Engineer: What surface does this binder cover on the target, a DUF1330 domain-containing protein from Alphaproteobacteria?

Analyst: Mostly helices and their adjoining loops, where hydrophobic side chains lie among charged and polar ones. Every structure and outcome here is computed, and none is measured.

Engineer: The target sequence is: MRRMMAEFVDPARDALAAFRELPDDRPIMMLNLIRYRPRAVYPAAHPLIGEEISGKDAYGRYRREAAAPFERAGGEQIWAGAPDLTVIGPRDENWDLAFIARYPTGAAFIAMLKDPDYQAAVVHRQAGVADSRLIRCGEPGR

The starting binder, a 65-residue minibinder, is: MSEEERIEKGFEVFKKAMREFAEKRGIKLPDEKTLKLIFLVRKDKYIDDLENGVDPDDILFYLFF

Computed backbone of the complex, before any changes:
């Protein structure tokens, strides 16, 4: 693999600050690209430290445990795909999952992140994801 | 202040912020054992933000990852 795998699992602080400043009067679409770790890596304080869990399985735990806060926020997965090939991009960069989640507002997304059930679930995402993109999109101009 | 004291104080602030969020939204707050686990996984980042003067409610937004 030529490209250094800059691991983007968690958002940058300045990106989150900018997110809060964007307009909040219409739905947002959150575009996700996910690449799993081969083996999940849990923090030392977590009970699952040292367990042999695949990154995909850890991500699955995240999705199940985050389902309630996702629904409370009004989230909806409006599209999902299984990436086959990166046609334009770094030659060795591949993704395992692609999807779009729609939220009624940016504030709804923020509320999901602060939700105690989400806070309990997100460690599984951090453990399972090697690299990701999370891109906020508005509706197309029409 | 000792490391243990910093952790204990940070956890109390974290619990208060989570309780306030949950109360405003009518969400059942997880039990203290669960809240402790959430906190301990990220305590260094949480405590650093708190000591740099970040509002505890804002830390909830920045901390989740």
């Amino acid at each position: 693999m030529r490209r250094m795998m800059a691991e983007f699992v968690d958002p940058a602080r300045d990106a989150l600050a900018a997110f809060r400043e964007l307009p909040d009067d219409r739905p947002i679409m959150m575009l996700n690209l996910i690449r799993y770790r081969p083996r999940a890596v849990y923090p030392a304080a977590h009970p699952l430290i040292g367990e042999e869990i695949s990154g995909k399985d850890a991500y699955g735990r995240y999705r199940r445990e985050a389902a309630a806060p996702f629904e409370r926020a009004g989230g909806e997965q409006i599209w999902a795909g299984a990436p086959d090939l990166t046609v334009i991009g770094p030659r060795d960069e591949n993704w395992d999952l692609a999807f779009i989640a729609r939220y009624p507002t940016g504030a709804a997304f923020i509320a999901m992140l602060k939700d105690p059930d989400y806070q309990a679930a997100v460690v599984h995402r951090q453990a399972g994801v090697a690299d990701s993109r999370l891109i906020r999109c508005g509706e197309p101009g029409r | 202040m000792s490391e243990e004291e910093r952790i204990e104080k940070g956890f109390e602030v974290f619990k208060k912020a989570m309780r306030e969020f949950a109360e405003k939204r009518g969400i059942k707050l997880p039990d203290e054992k669960t809240l402790k686990l959430i906190f301990l996984v990220r305590k260094d980042k949480y405590i650093d933000d708190l000591e740099n003067g970040v509002d505890p409610d804002d830390i909830l937004f920045y901390l989740f990852f």

Would you expect F64A/F65L, in the binder's C-terminal tail, to destabilise the complex?

Analyst: No, the complex is predicted to be stabilised. Phe64 touches target Pro11 and Leu113, and alanine keeps only Leu113. Leu65 gives up target Asp10, keeps Pro11 and gains Leu113 and Tyr118. Trimming the tail may help its end settle into this hydrophobic patch, though neither mutation can take sole credit. This mutant becomes the baseline.

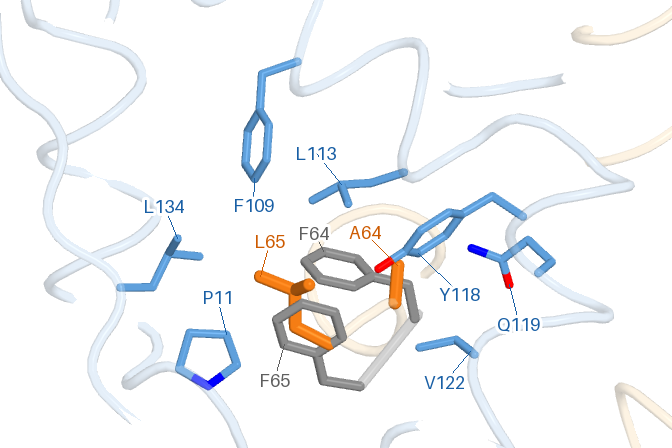
F64A/F65L near target Pro11, Leu113 and Tyr118, with old side chains gray, new ones orange and target residues blue. Each close-up shows one of several predicted models, with close polar atoms joined by dashes; the text follows the consensus of the predictions, so the two can differ.

Engineer: Would L60R/F61Y, in helix 3, outcompete the baseline for the target?

Analyst: No, it is predicted to lose. Leu60 rests against target Lys114 and makes a backbone hydrogen bond to Gln119, while Phe61 nestles among Leu16, Arg20, Ile110 and Leu113. Those contacts vanish. Arg60 ends up near the target's like-charged Arg13, and Tyr61 finds no lasting partner. Added charge and polarity probably suit this greasy stretch poorly.

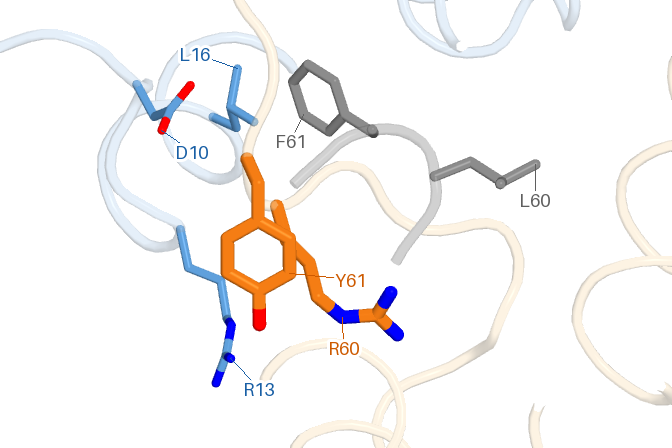
L60R/F61Y near target Asp10, Arg13 and Leu16, with the old binder overlaid on the new pose.

Engineer: Does I27D, in the loop after helix 1, disrupt association with the target?

Analyst: Yes, severely, according to the prediction. Ile27 leans on target Arg72, so aspartate might seem to offer a salt bridge. Yet the mutant cannot be placed on the target with any confidence, which leaves no contacts to interpret. Losing a nonpolar surface and putting an acid near target Asp115 are both possible causes.

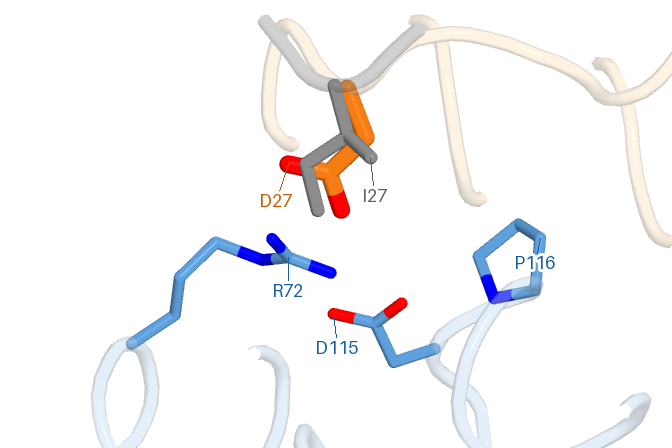
I27D with target Arg72, Asp115 and Pro116.

Engineer: Does L65P, at the C-terminus, make the binder stickier?

Analyst: No, it is expected to be less sticky. Proline keeps target Pro11, meets Arg125 and hydrogen-bonds through its backbone to Tyr118, but loses leucine's packing against Leu113 and Tyr118. Its short, rigid ring probably cannot reach as far into the hydrophobic patch.

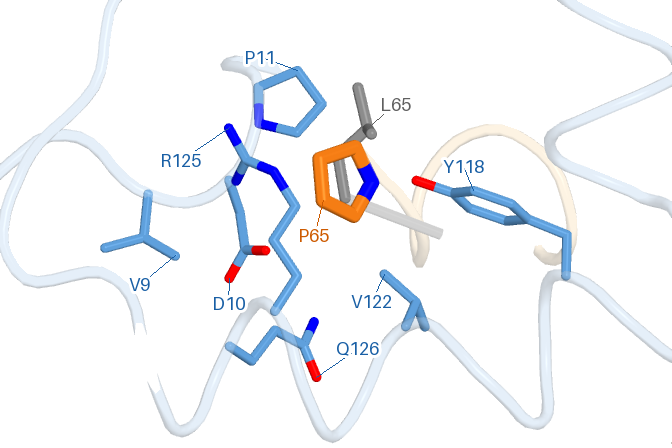
L65P near target Pro11, Tyr118 and Arg125.

Engineer: Would you expect F21M/I38M, in helices 1 and 2, to destabilise the complex?

Analyst: Yes, the model suggests so. Phe21 spreads across target Ala111, Lys114, Asp115 and Pro116, whereas methionine reaches only Lys114 and Pro116. Met38 retains isoleucine's partners, target Gln119 and Ala120. The loss of the broad aromatic face is the more visible cost, but either flexible methionine could contribute.

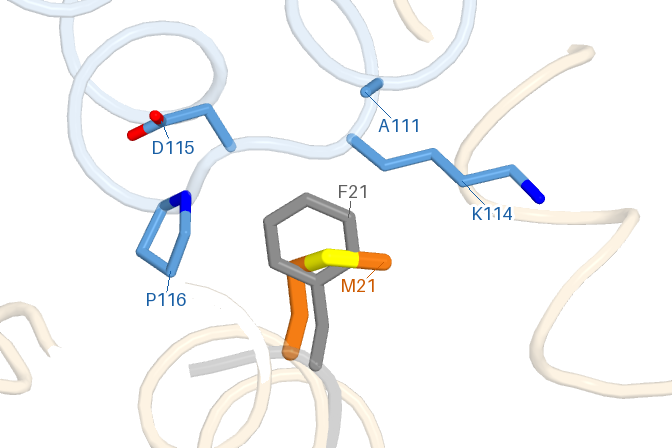
F21M against target Ala111, Lys114, Asp115 and Pro116.

Engineer: Would D58G, in helix 3, outcompete the baseline?

Analyst: No, it is predicted to lose by a wide margin. Asp58 forms a salt bridge with target Arg20, and glycine offers nothing in its place. Glycine also tends to loosen helices, which could unsettle the neighbouring interface residues.

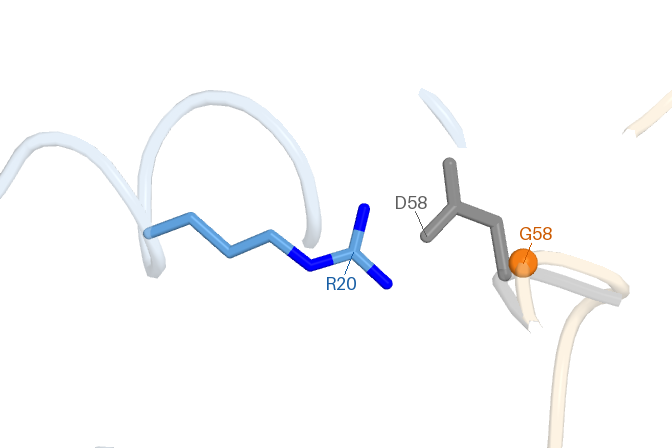
D58G opposite target Arg20.

Engineer: Does M18Q/D48E, in helices 1 and 2, disrupt association?

Analyst: No, the prediction is that association is promoted. Met18 touches target Pro116 and Gln119, and glutamine keeps only Pro116. Neither acid at position 48 has a persistent target contact. Elsewhere, binder Leu29 regains Pro116 and Phe61 regains Lys114, while Asp57 stops packing against that lysine. The contacts do not clearly explain the gain. Both mutations join the baseline.

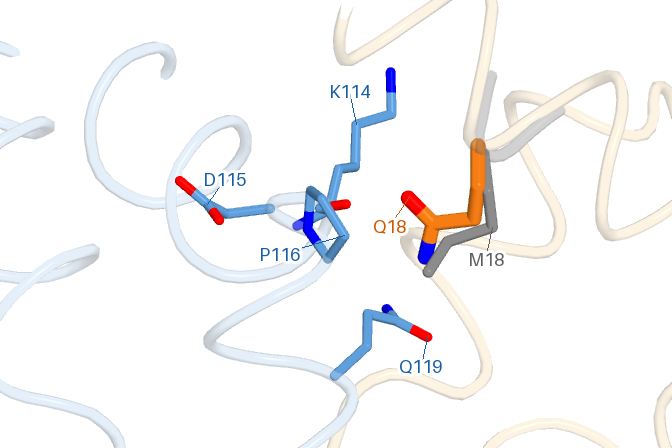
M18Q near target Lys114, Pro116 and Gln119.

Engineer: Does D58L, in helix 3, make the binder stickier?

Analyst: Yes, it is modelled as stickier, and it is carried forward. The salt bridge to target Arg20 gives way to leucine lying against that arginine, and binder Asp57 packs against Lys114 again. Arginine has a hydrocarbon stem that leucine can cover, and leucine favours helices. So the trouble with glycine was probably the missing side chain or a looser helix, more than the missing charge.

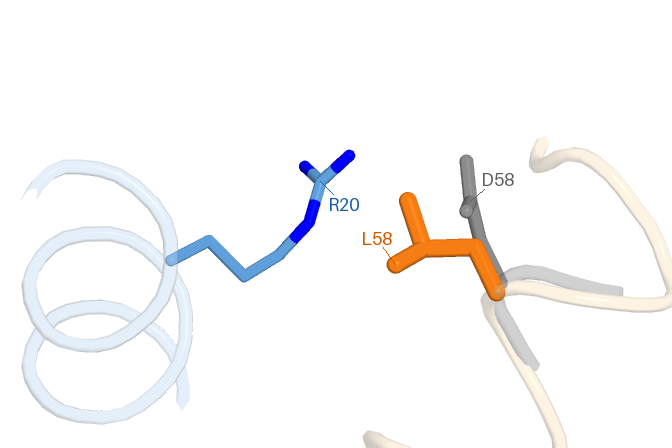
D58L beside target Arg20.

Engineer: Would you expect L65F, in the tail, to destabilise the complex?

Analyst: No, predicted stability stays about the same. Phenylalanine keeps target Pro11 and Leu113 and picks up Val122, Arg125 and Gln126. It loses Tyr118, along with the backbone hydrogen bond that Leu65 now makes to Gln126. That looks like an even trade, and leucine stays.

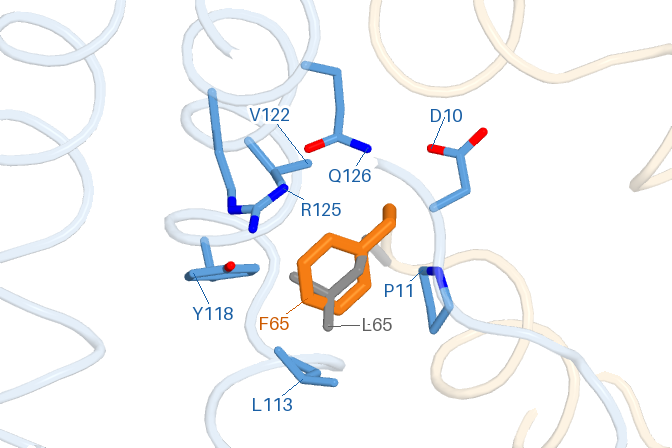
L65F among target Pro11, Leu113, Val122, Arg125 and Gln126.

Engineer: Would F61I/L65F, in helix 3 and the tail, outcompete the baseline?

Analyst: No, it is expected to lose. Ile61 keeps target Leu16, Ile110 and Lys114 but no longer reaches Arg20 or Leu113, and binder Leu58 also slips off Arg20. Phe65 now touches only target Leu113 and Leu134. Since L65F alone is about neutral, suspicion falls on isoleucine, which probably fills the ring's space poorly.

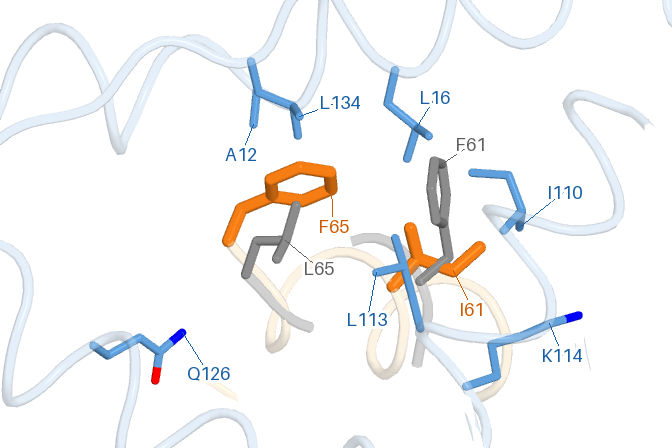
F61I/L65F near target Leu16, Ile110, Leu113 and Leu134.

Engineer: Does D49E/L65F, in helix 2 and the tail, disrupt association?

Analyst: No, association is predicted to be promoted, and this mutant becomes the baseline. Glu49 preserves the salt bridge to target Arg13. Phe65 sits among target Pro11, Leu16, Phe109, Leu113 and Leu134, with the backbone bond to Gln126 intact. Binder Gln18 also bonds to the backbone of Lys114, and Val41 gains Ala45 and His46. L65F alone brings no gain, so glutamate appears to matter, by itself or with the ring. Its extra length may let the binder settle better while keeping the bridge.

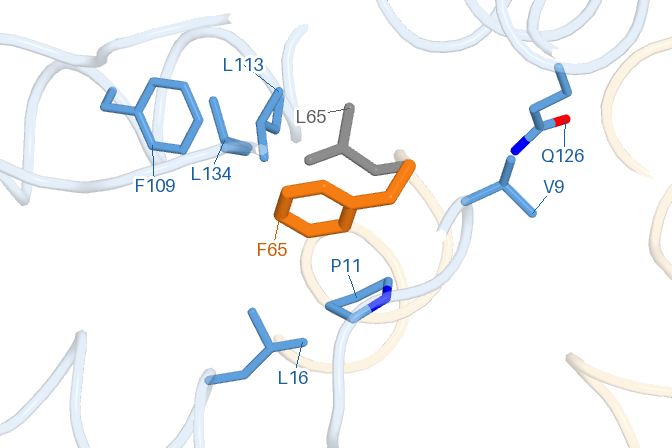
L65F among target Pro11, Leu16, Phe109, Leu113 and Leu134.

Engineer: Does A22T/Y62R, in helices 1 and 3, make the binder stickier?

Analyst: No, it is predicted to be far less sticky. Thr22 makes fuller contact with target Pro116, which alanine only grazes. Arg62 still lies along target Arg13 and Leu16, as tyrosine does, but brings a positive charge close to Arg13. Repulsion is the likeliest cause, although threonine, a weaker helix former, may share the blame.

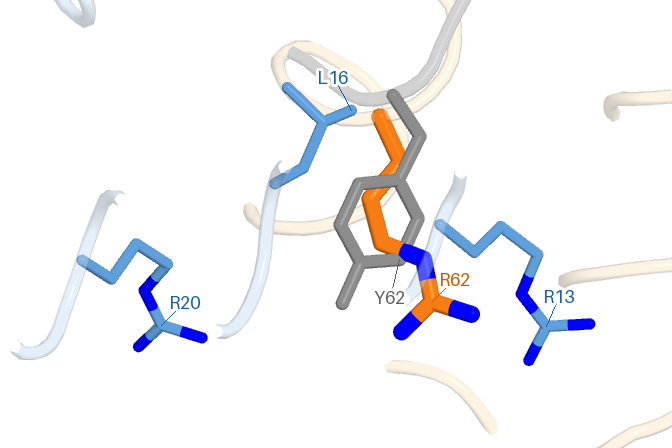
Y62R near target Arg13, Leu16 and Arg20.

Engineer: Would you expect I27Y/V41F, in the first loop and helix 2, to destabilise the complex?

Analyst: Yes, it is likely destabilised in the model. Tyr27 keeps target Arg72 and adds Asp115, while Phe41 keeps Pro43, Ala45 and His46 and adds Val123. However, binder Leu37 loses His46 and Pro47, and Leu60 loses its packing against Gln119. The larger rings may gain their contacts by propping other residues away.

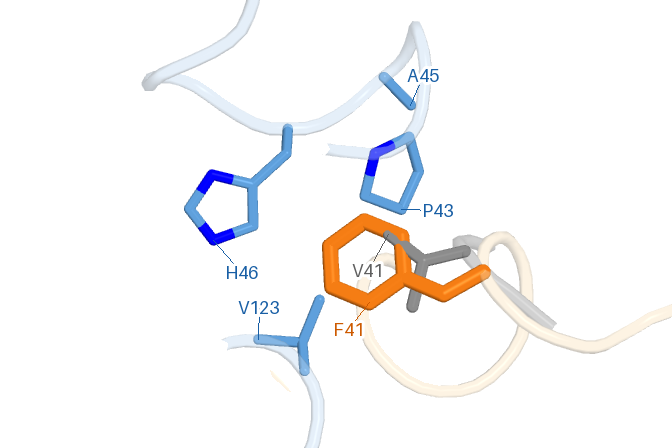
V41F against target Pro43, Ala45, His46 and Val123.

Engineer: Would L58K, in helix 3, outcompete the baseline?

Analyst: No, the prediction has it losing. Leucine's nonpolar contact with target Arg20 is replaced by a positive charge beside it, and binder Val41 and Asp57 shed some packing. Lysine probably pays for repulsion, yet it costs less than glycine did on an earlier baseline, perhaps because it still supports the helix.

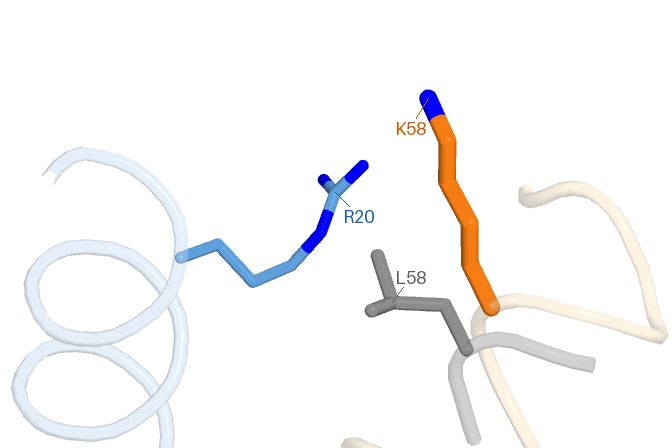
L58K facing target Arg20.

Engineer: Does R42L/F65Y, in helix 2 and the tail, disrupt association?

Analyst: Yes, the predicted disruption is severe, and no reliable bound arrangement emerges. Leucine cannot make Arg42's side-chain hydrogen bond to target Gln119, and tyrosine adds a hydroxyl to a ring surrounded by hydrophobic residues. Either could be costly, and this mutant cannot separate them.

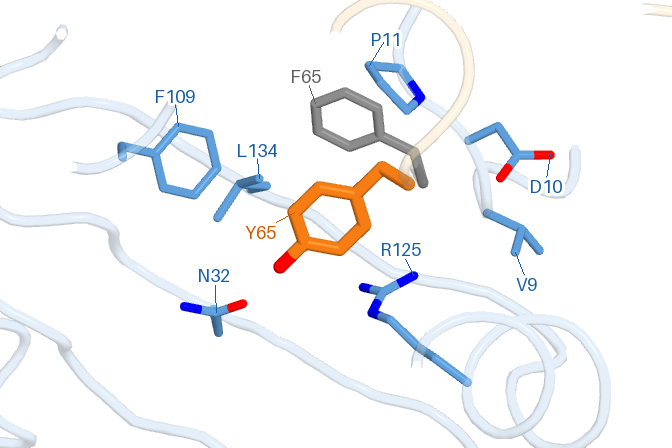
F65Y near target Pro11, Phe109 and Leu134.

Engineer: Does L29I/F65A, in the first loop and the tail, make the binder stickier?

Analyst: No, it is computed to be less sticky. Ile29 loses leucine's hold on target Pro116. Ala65 leaves the hydrophobic pocket and the bond to Gln126, touching only target Arg13. Emptying that pocket seems the larger loss, though both mutations remove contacts.

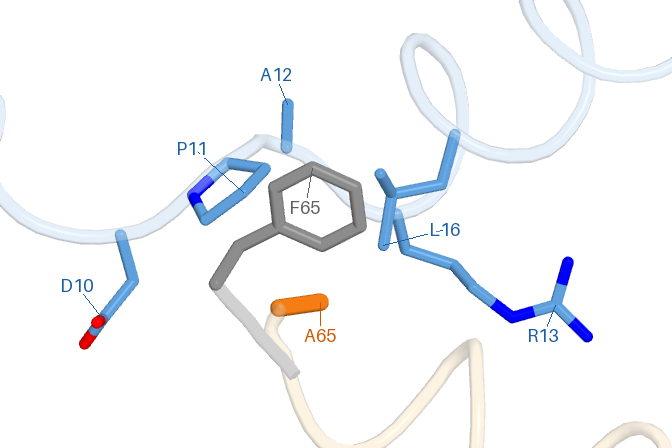
F65A near target Pro11, Arg13 and Leu16, with the old binder overlaid on the new pose.

Engineer: Which design comes out best overall?

Analyst: The one carrying M18Q/D48E/D49E/D58L/F64A, with position 65 back at its original phenylalanine. It is predicted to bind far better than the start, with a confidently modelled interface.

Its sequence is: MSEEERIEKGFEVFKKAQREFAEKRGIKLPDEKTLKLIFLVRKDKYIEELENGVDPDLILFYLAF

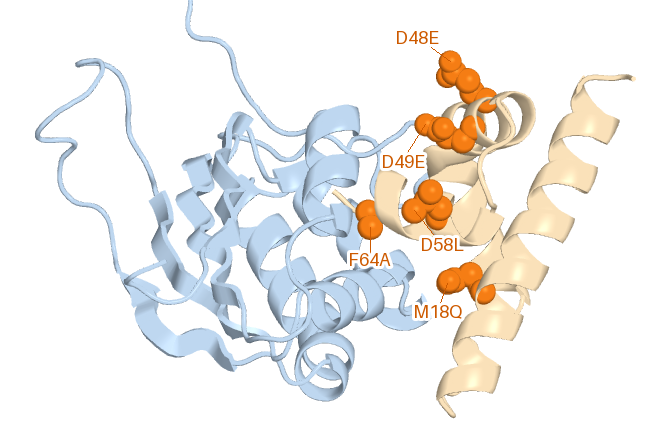
The final complex, with the target pale blue, the binder pale orange and side chains that differ from the start as orange spheres.

Engineer: So what does this target want from a binder?

Analyst: The predictions favour a hydrophobic centre, with binder Phe61 and Phe65 covering the region around target Leu16 and Leu113, beside Leu60 and a small Ala64. Leucine also serves at 65, while proline fares worse. Around target Pro116, they favour keeping Phe21 and Leu29 alongside Gln18. They also favour the compact Ile27 against target Arg72, Val41 near His46, and Arg42 bonding to Gln119. Target Arg13 is best met by Glu49 and Tyr62, and Arg20 by Leu58.

The things to avoid are positive charge near those two arginines, glycine at 58 and aspartate at 27. Paired mutations also argue, less directly, against replacing the rings at 21 and 61, shrinking or adding polarity to 65, and adding bulk at 27 and 41.